User: What chemical problem does a binder face at this site on Cas6/Cse3/CasE, the type I-E CRISPR-associated protein from Methanomassiliicoccales?

Advisor: It must cover a surface of strands and a short helix where hydrophobic side chains lie among charged ones, notably arginines. Burying the former risks stripping water from the latter. All structures here, and all verdicts on binding, are computed rather than measured.

User: The target is: MYLSRVELNPYRRETMRALRSPEIMHAAVMASFPSSASGGDRILWRIDRVGAATYLLVQSARKPDFHHIVDQFGRPECDSAWDCLDYDGFLSKIENGQVWRFRLAANPVHSVMDPEHREGARGKVCGHVTAEQQTKWLLDRCGKHGFSIVGSEEEPNVRIVFREVSKFRRGDAQVTINRAVFEGVLRVEDADALRLAMSGGIGKAKAYGCGLLTLAR

The starting design, a 66-residue minibinder, is: MTLKELAEFAANELGFDFDEVYVALFIYGFGEVLSSSEDRKLFKKLKKAAKKGNKKAKKVLKKLER

In silico complex, binder last:
Amino acid sequence: MYLSRVELNPYRRETMRALRSPEIMHAAVMASFPSSASGGDRILWRIDRVGAATYLLVQSARKPDFHHIVDQFGRPECDSAWDCLDYDGFLSKIENGQVWRFRLAANPVHSVMDPEHREGARGKVCGHVTAEQQTKWLLDRCGKHGFSIVGSEEEPNVRIVFREVSKFRRGDAQVTINRAVFEGVLRVEDADALRLAMSGGIGKAKAYGCGLLTLAR
Amino acid sequence: MTLKELAEFAANELGFDFDEVYVALFIYGFGEVLSSSEDRKLFKKLKKAAKKGNKKAKKVLKKLER
């Protein structure tokens, strides 16, 4: 598993467009890998803003080539390089009982069931629109993914630091992403389950910059 | 200096775990106001090493002070 990072220049029009359109960024991320691998490996990405800098963070089974991203969205005159680390060493160090700071960009959704419609009783998938709903969505999923949020049920150590609604067309369909970025402190309850959640991602819209959970101290 | 070189320096000379500090640098980076305890610890240790004459620490701090 690799974790890679490339700096973006948010003052370029191409970069501004890509940051506002998950479809454009998704295409750029997928173009960083050989087309012969046409699927199978999970690729997760996230936009991280660190001080004045903007980064594209990518988790992947194979090393990316970000040349086209640097050229179109980065600072090719200043820095044509990017960072790629072997993530296996870090992931192997995750153990039960440890406490970590975390960041997660997710697309909290819920099912809405209409009891009047027996045919197709499957609920609709709807975005959570309030910060409180989005926080509850995460709290309800922690145990399944092998972690708990430090603090109490009344005062959990988690907050939403960024929210954005993105709407775009994919073919004839309109896609809506209600992205929330969570930061907080977690405790590892099941390290194997947590590693699976980190590799596979949490929640919906993984192709569009959601689901990547990272830990740091 | 690359992030990997900085992580190697932090691990070899400042007592950090290499994998943990390298990932922390990816996520939180270096800034004047750090959100990670690892970044704050790294910054404090860099300042201490620079006062003792470590040239790599001085170079890193010079980049951060801009």
């Amino acid at each position: 598993m690799y974790l890679s990072r490339v700096e973006l220049n948010p003052y370029r029009r191409e970069t501004m467009r890509a940051l506002r359109s998950p479809e454009i960024m998704h295409a750029a991320v997928m173009a960083s890998f050989p087309s012969s691998a046409s699927g199978g490996d999970r690729i997760l990405w996230r936009i991280d803003r660190v001080g004045a800098a903007t980064y594209l963070l990518v988790q992947s089974a194979r090393k990316p080539d970000f040349h086209h991203i640097v050229d179109q969205f980065g600072r090719p005159e200043c820095d044509s390089a990017w960072d790629c680390l072997d993530y296996d060493g870090f992931l192997s160090k995750i153990e039960n009982g440890q406490v970590w700071r975390f960041r997660l960009a997710a697309n909290p959704v819920h099912s809405v069931m209409d009891p009047e419609h027996r045919e197709g009783a499957r609920g609709k998938v709807c975005g959570h629109v309030t910060a409180e709903q989005q926080t509850k969505w995460l709290l309800d999923r922690c145990g399944k993914h092998g972690f708990s949020i430090v603090g109490s049920e009344e005062e959990p150590n988690v907050r939403i630091v960024f929210r954005e609604v993105s709407k775009f067309r994919r073919g004839d369909a309109q896609v809506t992403i209600n992205r929330a970025v969570f930061e907080g402190v977690l405790r590892v309850e099941d390290a194997d389950a947590l590693r699976l959640a980190m590799s596979g991602g949490i929640g919906k819209a993984k192709a569009y910059g959601c689901g990547l959970l990272t830990l740091a101290r | 200096m690359t992030l990997k070189e900085l992580a190697e320096f932090a691990a070899n000379e400042l007592g950090f775990d290499f994998d943990e500090v390298y990932v922390a640098l990816f996520i939180y980076g270096f800034g004047e106001v750090l959100s990670s305890s690892e970044d704050r610890k790294l910054f404090k240790k860099l300042k201490k090493a620079a006062k003792k004459g470590n040239k790599k620490a001085k170079k890193v701090l010079k980049k951060l002070e801009r």

The first mutant changes the binder at D17S and V23I. How does it compare with the start?

Advisor: Loop residue D17 forms a salt bridge with target K93, while V23, in the second helix, rests against target L85, Y87 and F90. The mutant is predicted to fall short. S17 makes only a hydrogen bond to K93, and I23 finds no new partners. The lost charge pair or the extra bulk could be responsible.

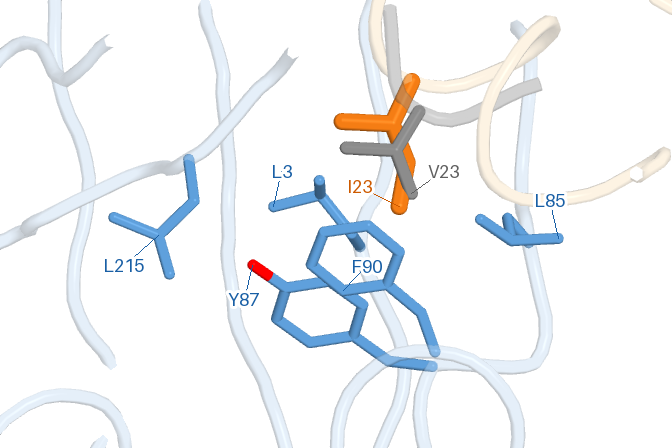
V23I beside target L85, Y87 and F90, with the old side chain gray, the new one orange and the target blue. Here and below, any dashes link polar atoms that lie close in one sampled model; the text follows the consensus of the predictions, so the two can differ.

User: Do Y22K and V23F together give a gain in affinity?

Advisor: Y22 shares target L85 with its neighbor V23. No, predicted affinity drops sharply. K22 keeps that contact and F23 reaches target L3, but binder I27 loses its backbone hydrogen bond to target R103. The larger ring may displace the helix, though the lysine could also hurt.

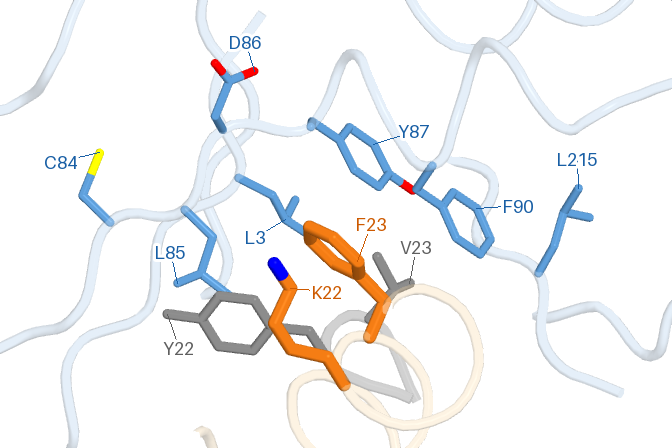
Y22K and V23F near target L3, L85, Y87 and F90.

User: How does the mutant with E20I and S35K fare?

Advisor: E20, in the second helix, lies against target W100 and pairs with target R217; loop residue S35 has no lasting contact. It fares about equally in the predictions, so the start remains the reference. I20 keeps W100 without the salt bridge, and K35 just grazes target R101. That bridge seems dispensable.

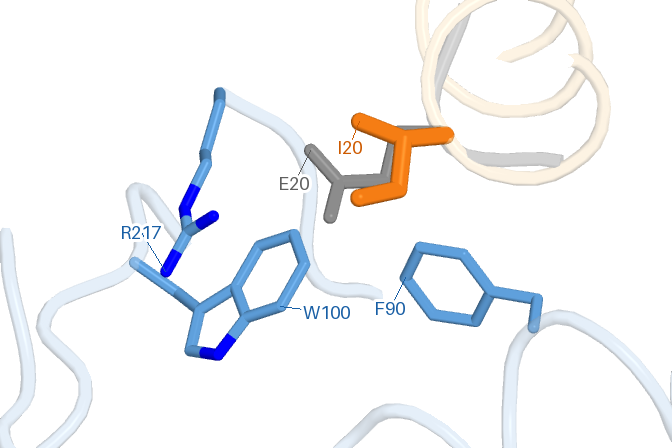
E20I with target F90, W100 and R217.

User: Are V23F, A24H, G29V and S35E expected to increase affinity?

Advisor: V23 occupies its hydrophobic patch, A24 and loop residue G29 skim target A216 and V50 respectively, and S35 is free. No; a large decrease is expected. No reliable binding arrangement emerges, so contacts cannot explain it. V23F is a suspect, since both mutants carrying it do badly.

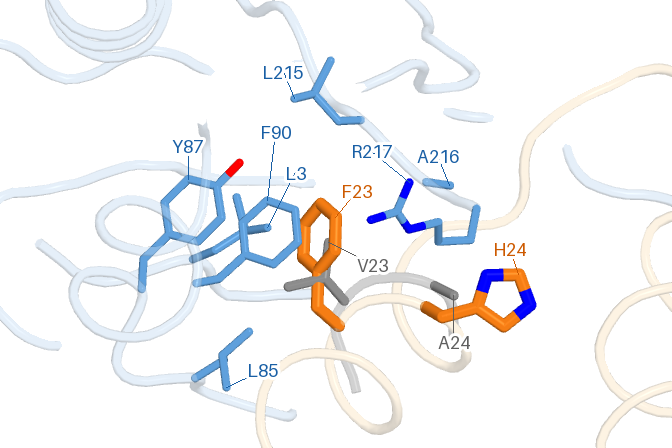
V23F and A24H near target L85, Y87, F90 and A216.

User: Would A24G, F26L, Y28W and S36N make binding weaker or stronger?

Advisor: In the second helix, A24 and Y28 meet target A216, while F26 spreads over target L3, S4, R5, L57, D83 and L85. Loop residue S36 brushes target R101. Stronger, the predictions say, making this the best design so far. L26 keeps only R5 and D83, including a backbone hydrogen bond to R5. W28 adds target R101, R103 and E183 and hydrogen-bonds to the A216 backbone; G24 and N36 stay marginal. A broad ring against arginines may help, but no substitution is isolated.

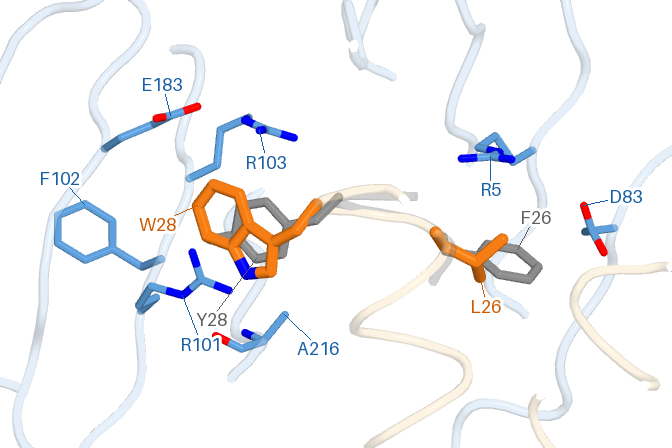
F26L and Y28W among target R5, D83, R101, R103, E183 and A216.

User: After L26W and W28E, how well does that design bind?

Advisor: L26 sits by target R5 and D83, and W28 covers the patch around target R101. It is predicted to bind far less well. W26 touches more of the target and E28 forms a salt bridge with R101, but position 28 loses R103 and E183, and binder Y22 loses a hydrogen bond to D83. Perhaps tryptophan is too bulky at 26, although the two effects cannot be separated.

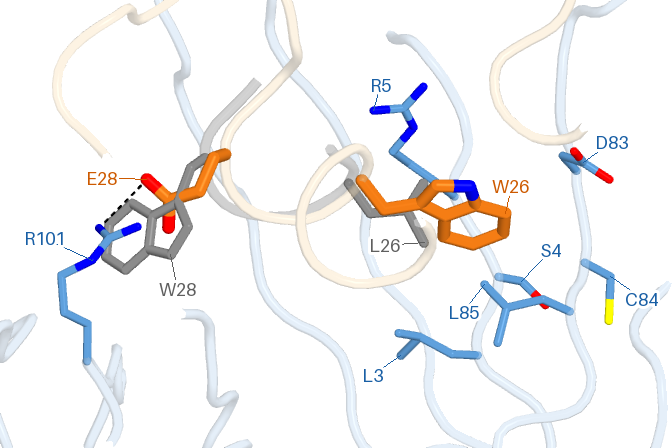
L26W and W28E near target R5, D83, L85 and R101.

User: How does a D17K and F18Q mutant compare with the best design so far?

Advisor: D17 pairs with target K93, and F18, in the second helix, skims target L85. Its predicted affinity falls short. Neither new residue holds a contact. Lysine probably suits K93 poorly, and both replacements of D17 sacrifice a salt bridge, though neither comes alone.

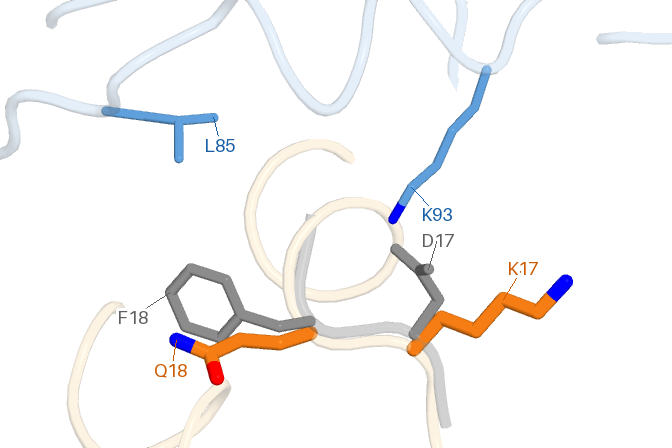
D17K and F18Q with target L85 and K93.

User: Does combining D19K, V23I, W28Y and N36S raise affinity?

Advisor: D19, in the second helix, bridges to target K93 beside G89 and F90. V23 touches target F90, W28 covers the R101 patch, and N36 grazes its edge. No, it reduces predicted affinity. K19 trades the bridge for a hydrogen bond to the target's D86 backbone, and Y28 loses R103 and E183. Added contacts from I23 and hydrogen bonds from S36 apparently cannot compensate. Again, losing an acid near K93 is a plausible cost.

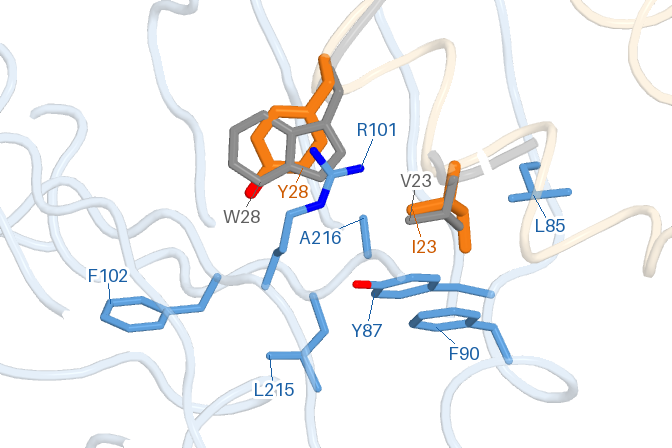
W28Y and V23I near target L85, Y87, F90, R101 and A216.

User: How does the design fare with L6I and E38Y?

Advisor: Neither L6, in the first helix, nor E38, in the third, holds a steady target contact at this stage. It is predicted to fare better, and both substitutions are kept. I6 stays off the interface, Y38 settles against target R217, and binder D39 gains a salt bridge with target R101. An aromatic face suits arginine's flat, charged end, so Y38 is the likelier contributor.

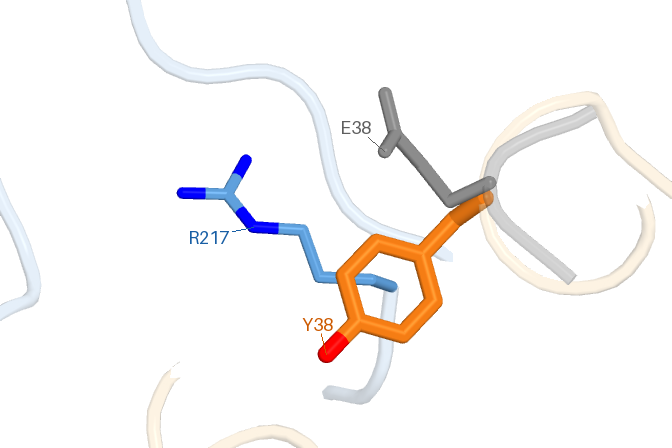
E38Y beside target R217.

User: Is an increase expected from W28F and V33N?

Advisor: W28 now lies against target R101 and R103, while loop residue V33 has no stable partner. Yes, an increase is expected, giving a new best design so far. F28 keeps both arginines and adds target A216; N33 stays clear of the target. The smaller ring may fit there, or a polar residue may suit the loop.

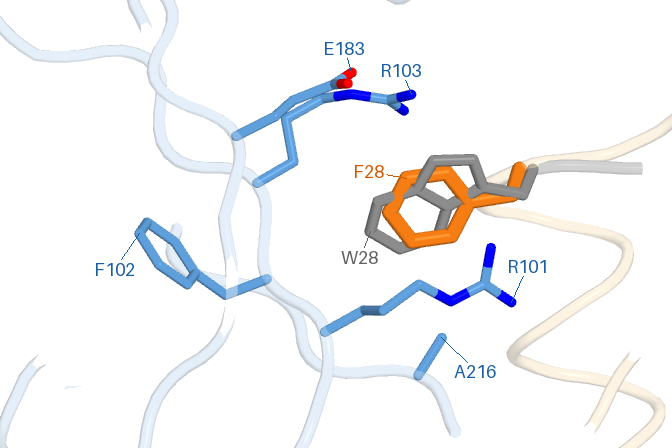
W28F among target R101, R103, E183 and A216.

User: Would L3G and L25Y weaken or strengthen binding?

Advisor: Binder L3, in the first helix, touches target D83, and the backbone of L25, in the second, hydrogen-bonds to target R5. Probably neither; the predictions are roughly equal, and the mutant is set aside. G3 loses its contact, while Y25 adds packing and another hydrogen bond with R5. These effects may cancel, or both may be small.

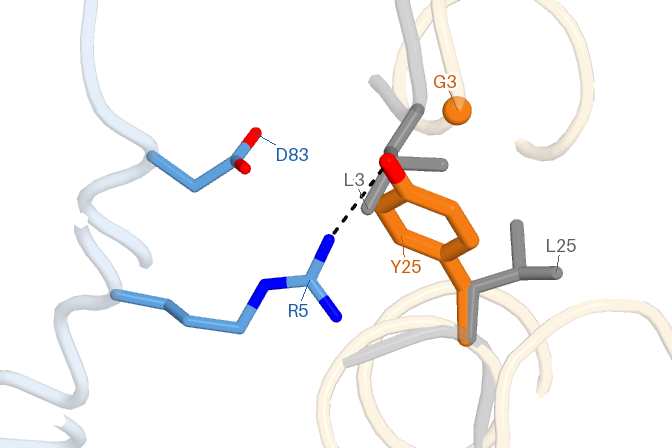
L25Y and L3G with target R5 and D83.

User: How well does the binder do after G31S and L34S?

Advisor: Both lie in the loop after the second helix, without steady target contacts. Predicted binding is better than before, so both are carried forward. Neither serine engages the target, but binder F28 adds target F102 and E183. The benefit may be indirect, through loop shape or the removal of an exposed leucine.

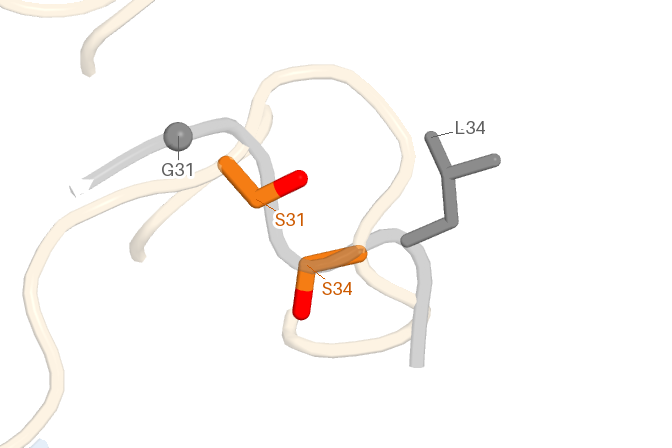
G31S and L34S, with no target residue close enough to be drawn.

User: How does a mutant with E20H and L25H compare?

Advisor: E20 touches target W100 and bridges to R217, while L25 now only brushes target R5. It is predicted to fall short of the best design so far. H20 keeps both neighbors and adds target F90, but forms no salt bridge; H25 remains marginal. Since the E20I mutant tolerates losing that bridge, the contacts leave this decline unexplained.

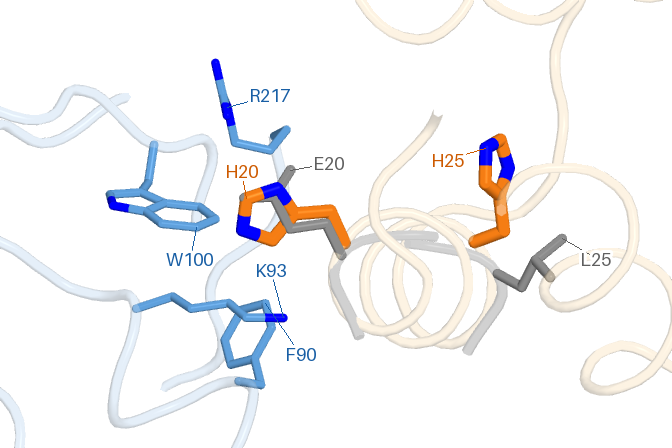
E20H and L25H, with target F90, K93, W100 and R217.

User: Do L3R and F28W bring a gain in affinity?

Advisor: Binder L3 touches target D83, and F28 meets target R101, F102, R103, E183 and A216. No, predicted affinity is essentially unchanged, so neither is kept. R3 pairs with D83 but approaches the like-charged target R5, which may offset the benefit. W28 loses F102 and R103. This tie cautions against crediting the earlier gain to W28F alone.

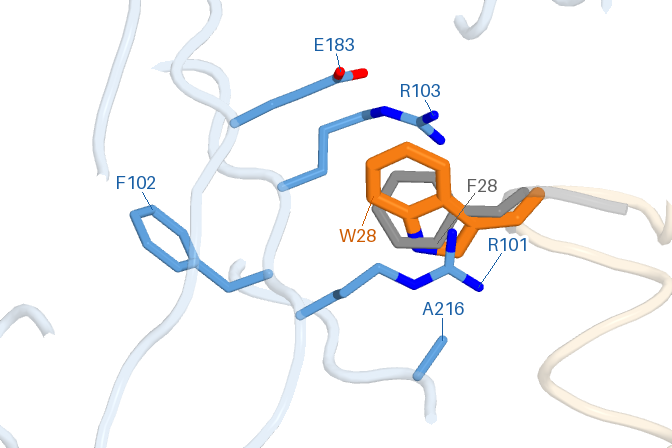
F28W among target R101, F102, R103, E183 and A216.

User: How does the mutant with F18S and F28L fare?

Advisor: F18 lightly touches target L85, and F28 covers the R101 patch. It fares about equally by prediction, and the best design so far stands. S18 has no lasting contact, and L28 retains only target A216. Apparently neither ring is essential in this background.

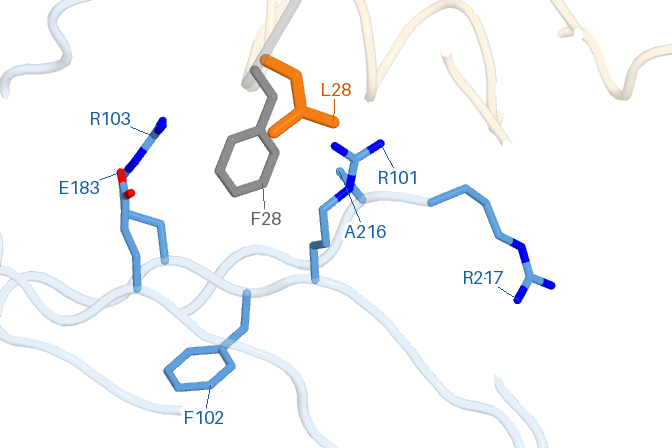
F28L near target R101, R103 and A216.

User: Are L26Y and F28D expected to increase affinity?

Advisor: L26 meets target R5 and D83, and F28 lies against target R101 and R103 and their neighbors. No; little change is expected, and neither is adopted. Y26 adds hydrogen bonds along target D83 to L85. D28 forms salt bridges with both arginines, but sits near the acidic target E183, and binder D39 loses its bridge to R101. Repulsion and the cost of shedding water may cancel the new bonds.

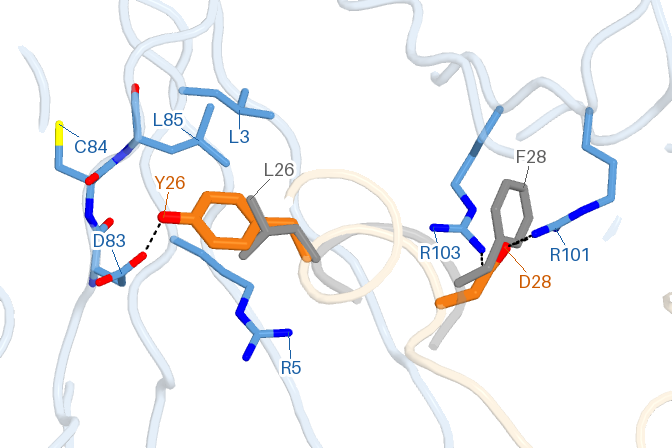
L26Y and F28D among target R5, D83, L85, R101 and R103.

User: Which design comes out best overall?

Advisor: The one reached with G31S and L34S. It is predicted to bind far better than the start, with a confidently modelled interface, and also carries L6I, A24G, F26L, Y28F, V33N, S36N and E38Y.

Its sequence is: MTLKEIAEFAANELGFDFDEVYVGLLIFGFSENSSNSYDRKLFKKLKKAAKKGNKKAKKVLKKLER

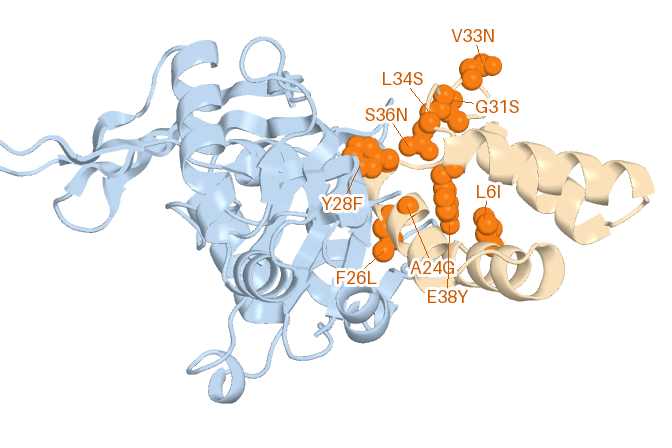
The final complex, with the target pale blue, the binder pale orange and side chains that differ from the start as orange spheres.

User: What does this target want from a binder?

Advisor: The predictions favor an interface carried by the second helix, though every inference rests on combined substitutions. They favor acids at binder positions 17 and 19 facing target K93, tyrosine at 22 by target D83 and L85, and a compact valine at 23 against target Y87 and F90. Binder L26 and I27 supply hydrophobic contact and backbone hydrogen bonds to target R5 and R103.

Position 28 is adaptable: phenylalanine covers the target's R101 patch, but mutants with tryptophan, leucine or aspartate match it. Position 20, against target W100, accepts glutamate or isoleucine. Further along, the predictions favor small polar loop residues at 31, 33 and 34, tyrosine at 38 against target R217, and aspartate at 39 near target R101.

They disfavor enlarging position 23, putting lysine opposite target K93, and combining W26 with E28 or H20 with H25. Extra contacts alone do not ensure stronger predicted binding.